# Shaping a minibinder against ribonuclease P/MRP subunit 14

The target, the ribonuclease P/MRP 14 subunit from Percomorphaceae: MKPADQKDESPVYQRVVLKNASPYHYMKVCLVLENESTRLSAVELKQFIITGLKSLYGEVGAALNFDVLKYDADTLTAFLRVYSRGLVKLWSSLTLLGSYQNQACAFRVLQVSPFLLALTGNSRELQ

The starting design, a 65-residue minibinder: DEDEEEEEAFEELVKLVKKVAKKYGGFPGYFKINLRDLAKIIKANPEDKEVIEVLKKKLEELTKQ

The predicted pose of the binder on its target:
Amino acid sequence: MKPADQKDESPVYQRVVLKNASPYHYMKVCLVLENESTRLSAVELKQFIITGLKSLYGEVGAALNFDVLKYDADTLTAFLRVYSRGLVKLWSSLTLLGSYQNQACAFRVLQVSPFLLALTGNSRELQ
Amino acid sequence: DEDEEEEEAFEELVKLVKKVAKKYGGFPGYFKINLRDLAKIIKANPEDKEVIEVLKKKLEELTKQ
Repeated sequence: MKPADQKDESPVYQRVVLKNASPYHYMKVCLVLENESTRLSAVELKQFIITGLKSLYGEVGAALNFDVLKYDADTLTAFLRVYSRGLVKLWSSLTLLGSYQNQACAFRVLQVSPFLLALTGNSRELQ
Repeated sequence: DEDEEEEEAFEELVKLVKKVAKKYGGFPGYFKINLRDLAKIIKANPEDKEVIEVLKKKLEELTKQ
């Protein structure tokens, strides 16, 4: 039992196959807006990000798959998941999004990690 | 030299970021930090180098308004 579980996690296989192996990267981001009363739903947030991808990369960018895994509409803080090969495209699009509904905005990229738990790694919140 | 070309492209990108941040900006600090960190990731992953040219073109458009 345990030897089979240990072999499935073998470092030898991981070293050979997975030099940049994580299939996903996760981003913790916060949208900052001039008007602190402005709110977005998770759907509106995702659509806004898609417009940035489309603006930079056209329909190829609009087809980039990413997920909003967790979203706090009060703080405008989101956890995004994207294929690792799409991370740079997503990040560049977030960087250049500077206006939402004619008000200035910026995304803060708070953390980026191949591991989701690293983004929630505030030990006090994990108590 | 392709490596030298890439370093020049990064330097141009940094200059464009500074211009855009001065010109367009409710939040120039966040914009500059994001792009600085992004440039480091692109430099570490050369298969993403075409993104540098896309960003340069977009930033050039933004500075000409």

The site on the target combined a largely hydrophobic helical surface, including Leu56, Val88, Trp91, Thr95 and Leu96, with a strand running from Cys105 to Val109. The binder initially laid its second and third helices against the helical surface, while a loop carrying its Phe27 and Tyr30 reached the strand.

All structures and binding effects here were computed, not measured. Each variant was built on and compared with the best design so far, the incumbent.

## 1. Phe27Leu + Lys58Glu

Phe27Leu + Lys58Glu scored below the starting design. The binder's Phe27 had rested on target residues 32–34 and 104–106, while its Lys58, in helix 3, hydrogen-bonded to the target's Ser55. The variant could not be placed reliably, so the smaller side chain and the reversed charge both remained suspects.

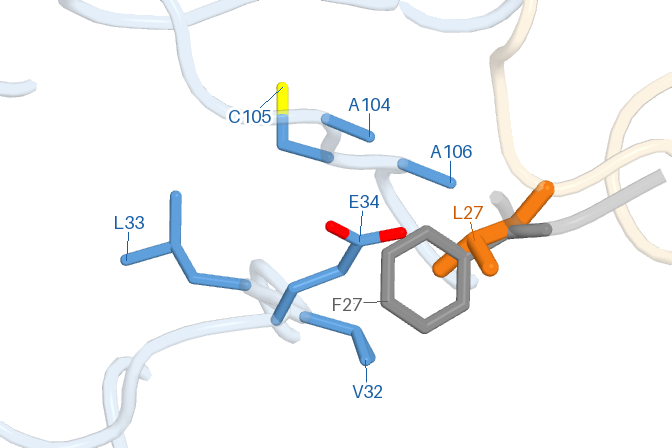
Phe27Leu near target Val32, Leu33 and Ala106, with the old side chain gray, the new one orange and target residues blue. Here and below, any dashes link polar atoms that lie close in one sampled model; only those that persist from model to model count as bonds in the text.

## 2. Ile41Phe + Val51Glu

Ile41Phe + Val51Glu left predicted affinity about level and was not kept. In helix 2, the larger ring extended a contact with the target's Trp91 to Leu87 and Val88. In helix 3, Glu51 formed a salt bridge with the target's Lys89. These additions brought no net gain.

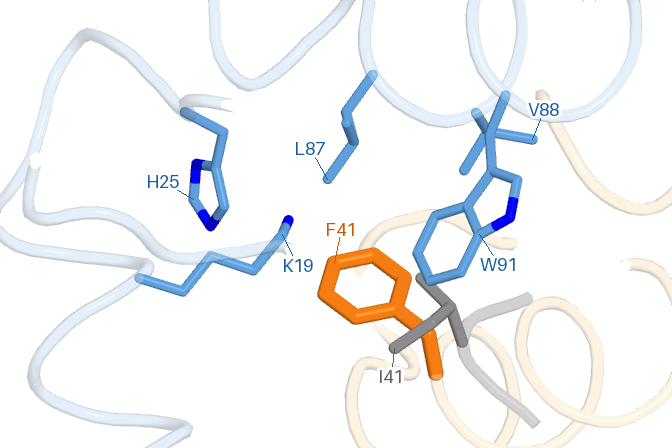
Ile41Phe beside target Leu87, Val88 and Trp91.

## 3. Leu38Val + Ile42His

Leu38Val + Ile42His was predicted to diminish binding. Both helix 2 residues had leaned on the target's Val88. The shorter Val38 no longer reached it, His42 only grazed it, and the binder's Asp48 lost it too. Uncovering this hydrophobic side chain probably contributed to the decline.

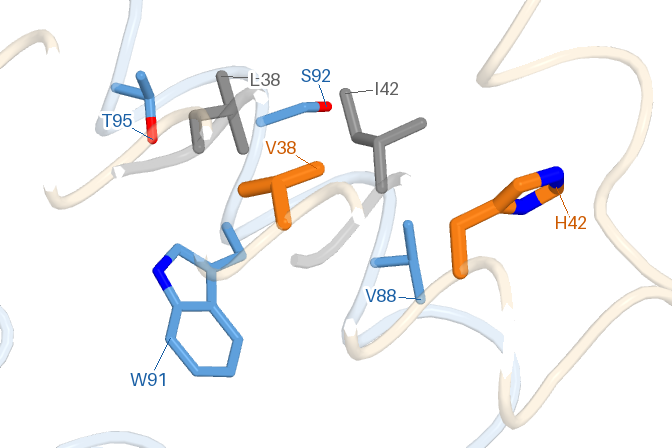
Leu38Val + Ile42His with target Val88, Trp91 and Ser92.

## 4. Leu38Tyr + Val51Leu

With Leu38Tyr + Val51Leu, predicted affinity was far lower. The binder's Leu38 had nestled among the target's Val88, Trp91 and Ser92, and its Val51 had also touched that valine. No dependable binding arrangement emerged, perhaps because the larger replacements lacked room.

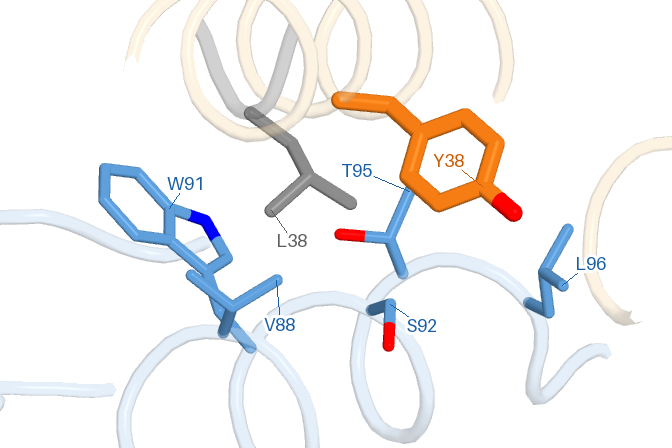
Leu38Tyr amid target Val88, Trp91, Ser92 and Leu96.

## 5. Tyr24Arg + Tyr30Asp

Tyr24Arg + Tyr30Asp scored above the starting design and became the incumbent. In helix 1, Tyr24 had made no lasting target contact, whereas Arg24 hydrogen-bonded to the backbone of the target's Leu96. In the loop, Asp30 gave up the target's Val32 but formed a salt bridge with its positively charged Arg108. Either new polar interaction could explain the gain.

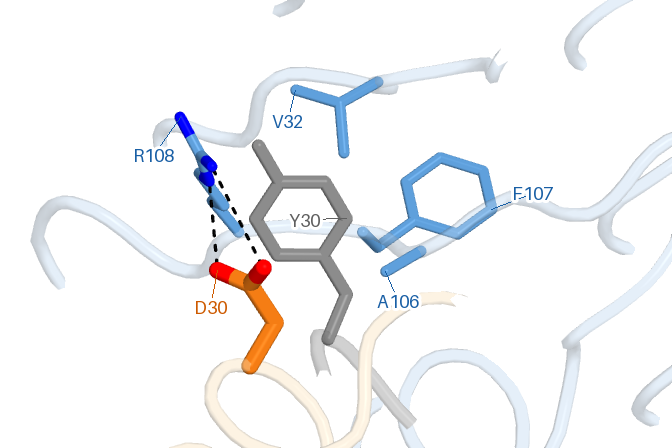
Tyr30Asp beside target Val32, Ala106 and Arg108.

## 6. Gly29Glu + Lys58Arg

Gly29Glu + Lys58Arg was predicted to be harmless but offered no advantage, so the incumbent stayed. Binder loop position 29 had no steady partner before or after. Arg58 reproduced the lysine's hydrogen bond to the target's Ser55 and its contacts with Leu56 and Leu96, as might be expected of another long, positive side chain.

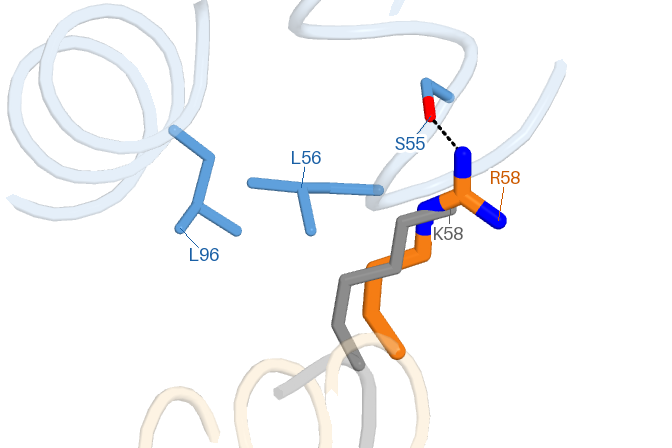
Lys58Arg with target Ser55, Leu56 and Leu96.

## 7. Asn34Leu + Lys40Val

Asn34Leu + Lys40Val scored far below the incumbent, with no trustworthy placement. In helix 2, Asn34 had touched the target's Thr95 and hydrogen-bonded to its Phe107 backbone, while Lys40 merely brushed the target's Tyr13. Leucine's side chain cannot form that bond, making Asn34Leu the likelier cause.

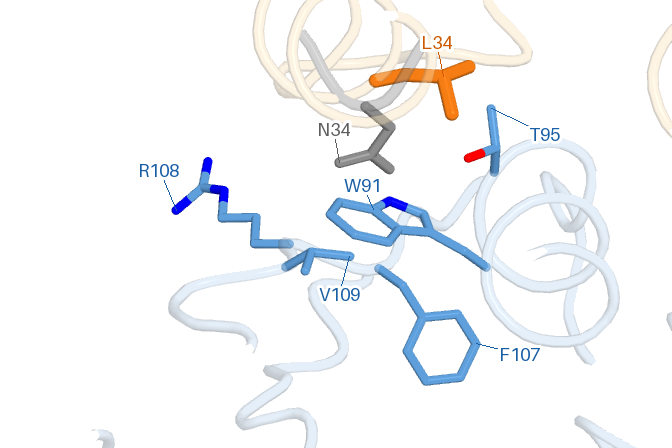
Asn34Leu, overlaid on the earlier design's pose, near target Thr95, Phe107 and Val109.

## 8. Phe27Met + Leu38Phe

Phe27Met + Leu38Phe was predicted to be very harmful. It removed the binder loop's aromatic ring and put a bulky one where helix 2 met the target's Val88 and Trp91. The resulting pose was uncertain. Every replacement of the binder's Leu38 had now accompanied a decline, suggesting a shape-sensitive fit, although none was tested alone.

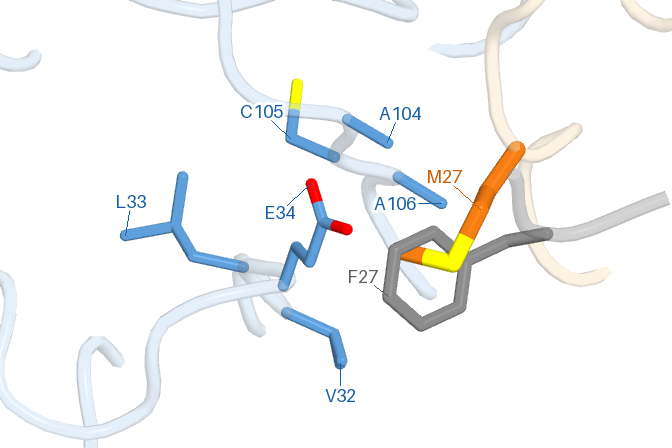
Phe27Met near target Val32, Leu33 and Cys105.

## 9. Phe31Ile + Leu35Met

Predicted affinity was much lower for Phe31Ile + Leu35Met. In helix 2, Phe31 had spanned the target's Thr95 and Leu96, but Ile31 and Met35 reached only the threonine. The binder's Phe27 and Val54 also lost contacts. Its Asn34 gained hydrogen bonds, which apparently could not offset the poorer packing.

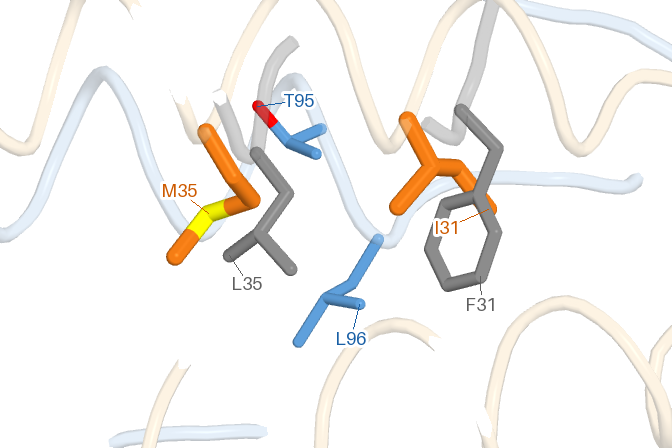
Phe31Ile + Leu35Met beside target Thr95 and Leu96.

## 10. Ile41Phe + Lys58Arg

Ile41Phe + Lys58Arg was predicted to boost binding and was carried forward. The binder's Phe41 again covered the target's Leu87, Val88 and Trp91. Its Arg58 stayed against the target's Leu56 and Leu96, though without the Ser55 bond. Broader hydrophobic coverage is a plausible explanation, but each mutation had already appeared in a neutral pair, so context seemed to matter.

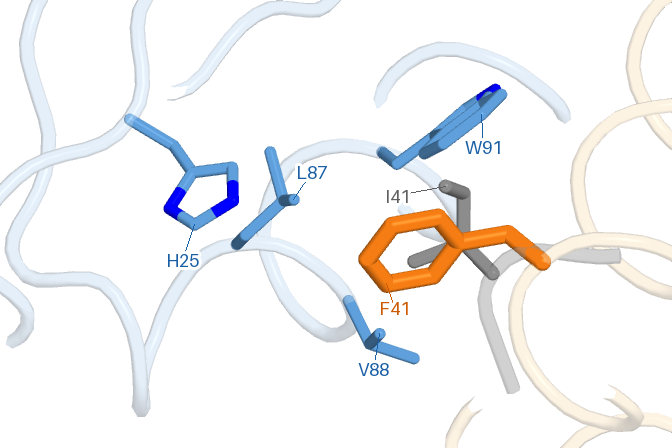
Ile41Phe with target His25, Leu87, Val88 and Trp91.

## 11. Glu7Leu + Asp37Gly

Glu7Leu + Asp37Gly scored far below the new incumbent. Binder position 7 had no steady target contact and position 37 only skimmed the target's Trp91, before and after, so their contacts explain little. Glycine may have loosened helix 2. Elsewhere, the binder's Phe31 and Arg58 both slipped off the target's Leu96.

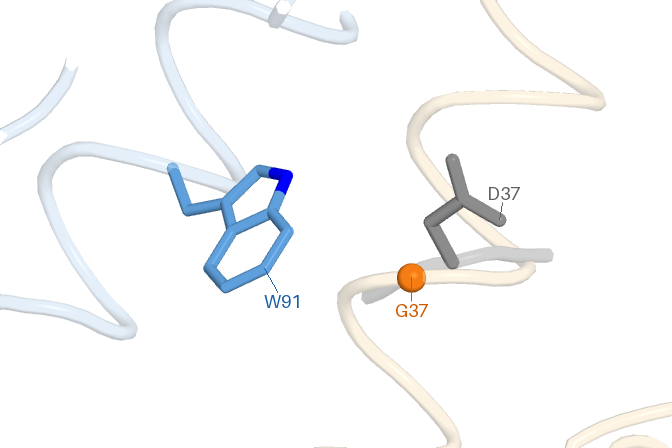
Asp37Gly next to target Trp91.

## 12. Arg24Gln + Leu35Phe

For Arg24Gln + Leu35Phe, predicted affinity was lower. The binder's shorter Gln24 lost the hydrogen bond to the target's Leu96 backbone, and its Phe35 made only glancing contact with the target's Thr95, where leucine had sat snugly. Either loss could have mattered.

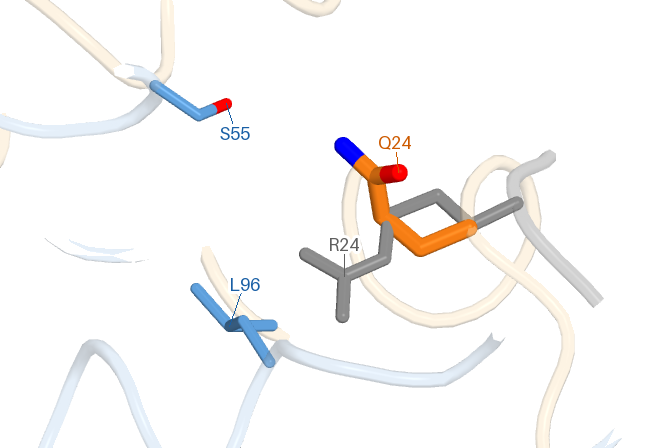
Arg24Gln near target Ser55 and Leu96, with the old binder overlaid on the new pose.

## 13. Phe27Tyr + Arg58His

Phe27Tyr + Arg58His was predicted to be harmful. The binder's Tyr27 added hydrogen bonds to the target backbone at Leu33 and Glu34, and its His58 retained the target's Leu56 and Leu96. Some packing against the target's Leu33 and Thr95 disappeared, but the contacts do not clearly explain the result.

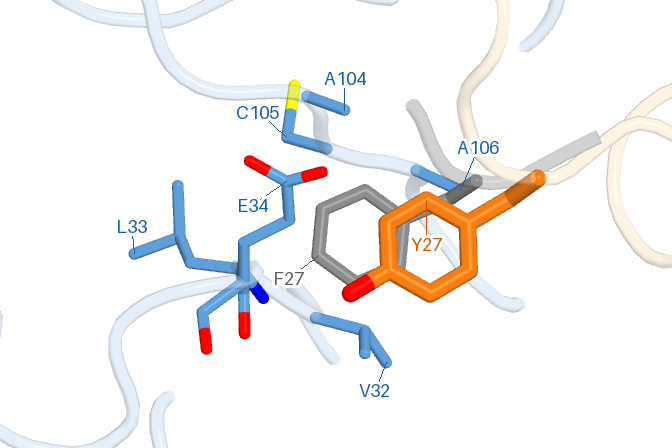
Phe27Tyr near target Leu33 and Glu34, with the old binder overlaid on the new pose.

## 14. Asp37Val + Asp48Val

Asp37Val + Asp48Val was predicted to diminish binding sharply, and no convincing complex formed. The binder's Asp37 had lightly touched the target's Trp91, while its Asp48, in helix 3, met the target's Val88. Hydrophobic neighbours were evidently no guarantee that valine would fit. Both variants lacking Asp37 fared badly, hinting at a role beyond direct contact.

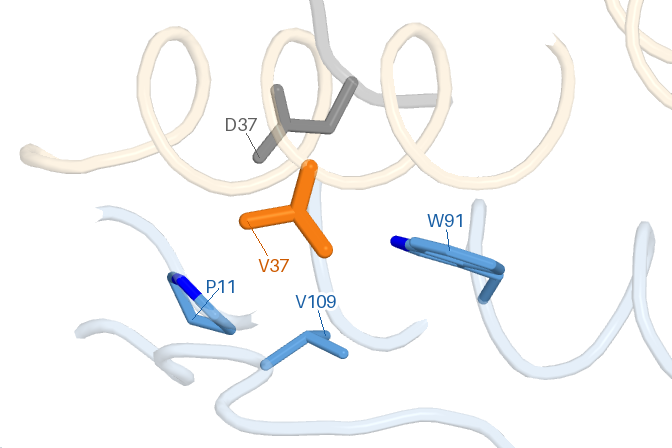
Asp37Val with target Pro11, Trp91 and Val109.

## 15. Asp48Arg + Val51Asp

Asp48Arg + Val51Asp scored above the incumbent and replaced it. In helix 3, the long Arg48 hydrogen-bonded to the target's Ser84 backbone, while Asp51 stayed against the target's Val88.

The binder also shifted. Its Val17 reached the target's Leu96, its Arg24 switched to the target's Ser55, and its Asn34 backbone bonded to the target's Trp91. Meanwhile, its Phe27 left the target's Val32 and Leu33. The gain may reflect this rearrangement as much as the new arginine bond.

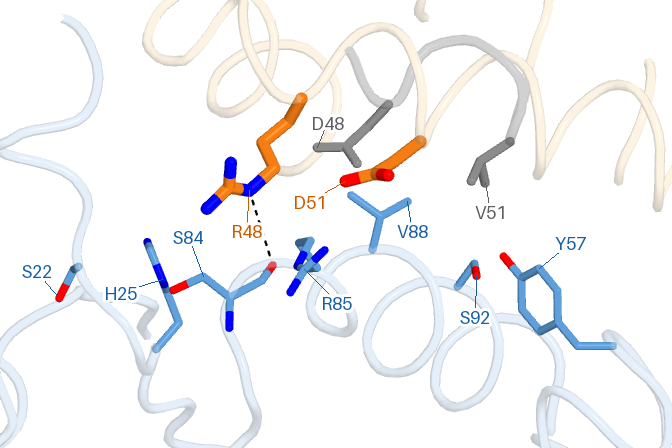
Asp48Arg + Val51Asp near target Ser84, Arg85 and Val88.

## 16. Gly26Met + Phe27Lys

Gly26Met + Phe27Lys scored level with the incumbent and was not adopted. In the binder's loop, Phe27 had come to rest on the target's Leu96. Lys27 abandoned that contact, but Met26 covered the target's Leu96, Leu97 and Gly98, possibly compensating.

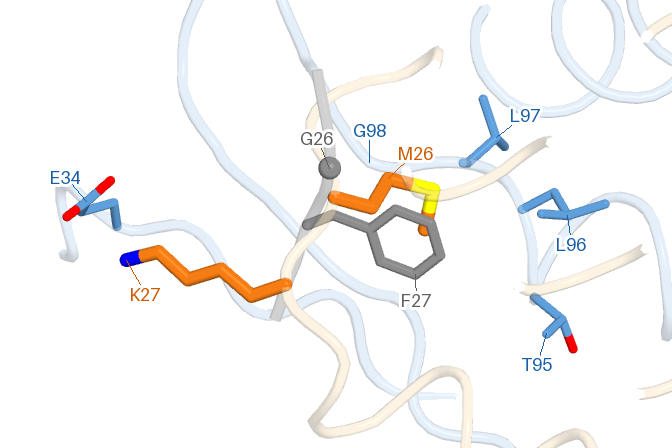
Gly26Met + Phe27Lys near target Leu96, Leu97 and Gly98, with the old binder overlaid on the new pose.

## The final design

The best design was variant 15: DEDEEEEEAFEELVKLVKKVAKKRGGFPGDFKINLRDLAKFIKANPERKEDIEVLKKRLEELTKQ

It carried Tyr24Arg + Tyr30Asp + Ile41Phe + Asp48Arg + Val51Asp + Lys58Arg, scored far above the start, and had a confidently predicted interface.

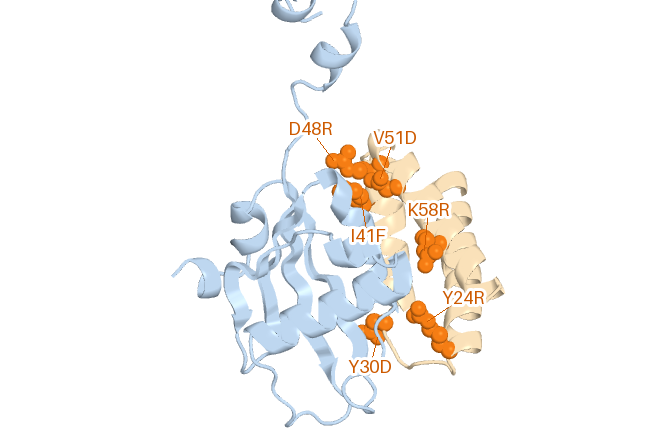
The final complex, with the target pale blue, the binder pale orange and side chains changed from the start as orange spheres.

## What this target wants

The predictions favored a hydrophobic centre on the binder's helix 2: leucine at 38 against the target's Val88 and Trp91, phenylalanine at 41 against its His25, Leu87 and Trp91, and leucine at 35 against its Thr95. Beside them, asparagine at 34 tied the helix to the target backbone at Phe107 and Val109.

Around that centre, they favored aspartate at binder position 30, opposite the target's Arg108, and arginines at 24, 48 and 58, reaching the target's Ser55, Ser84 backbone and Leu56 backbone respectively. Binder position 51 accepted an acidic residue.

Because mutations came in pairs, these preferences are inferences. The predictions argued against resizing the binder's Leu38, making Asn34 hydrophobic, shrinking Phe31 or replacing Asp37, and against trading established packing for extra hydrogen bonds.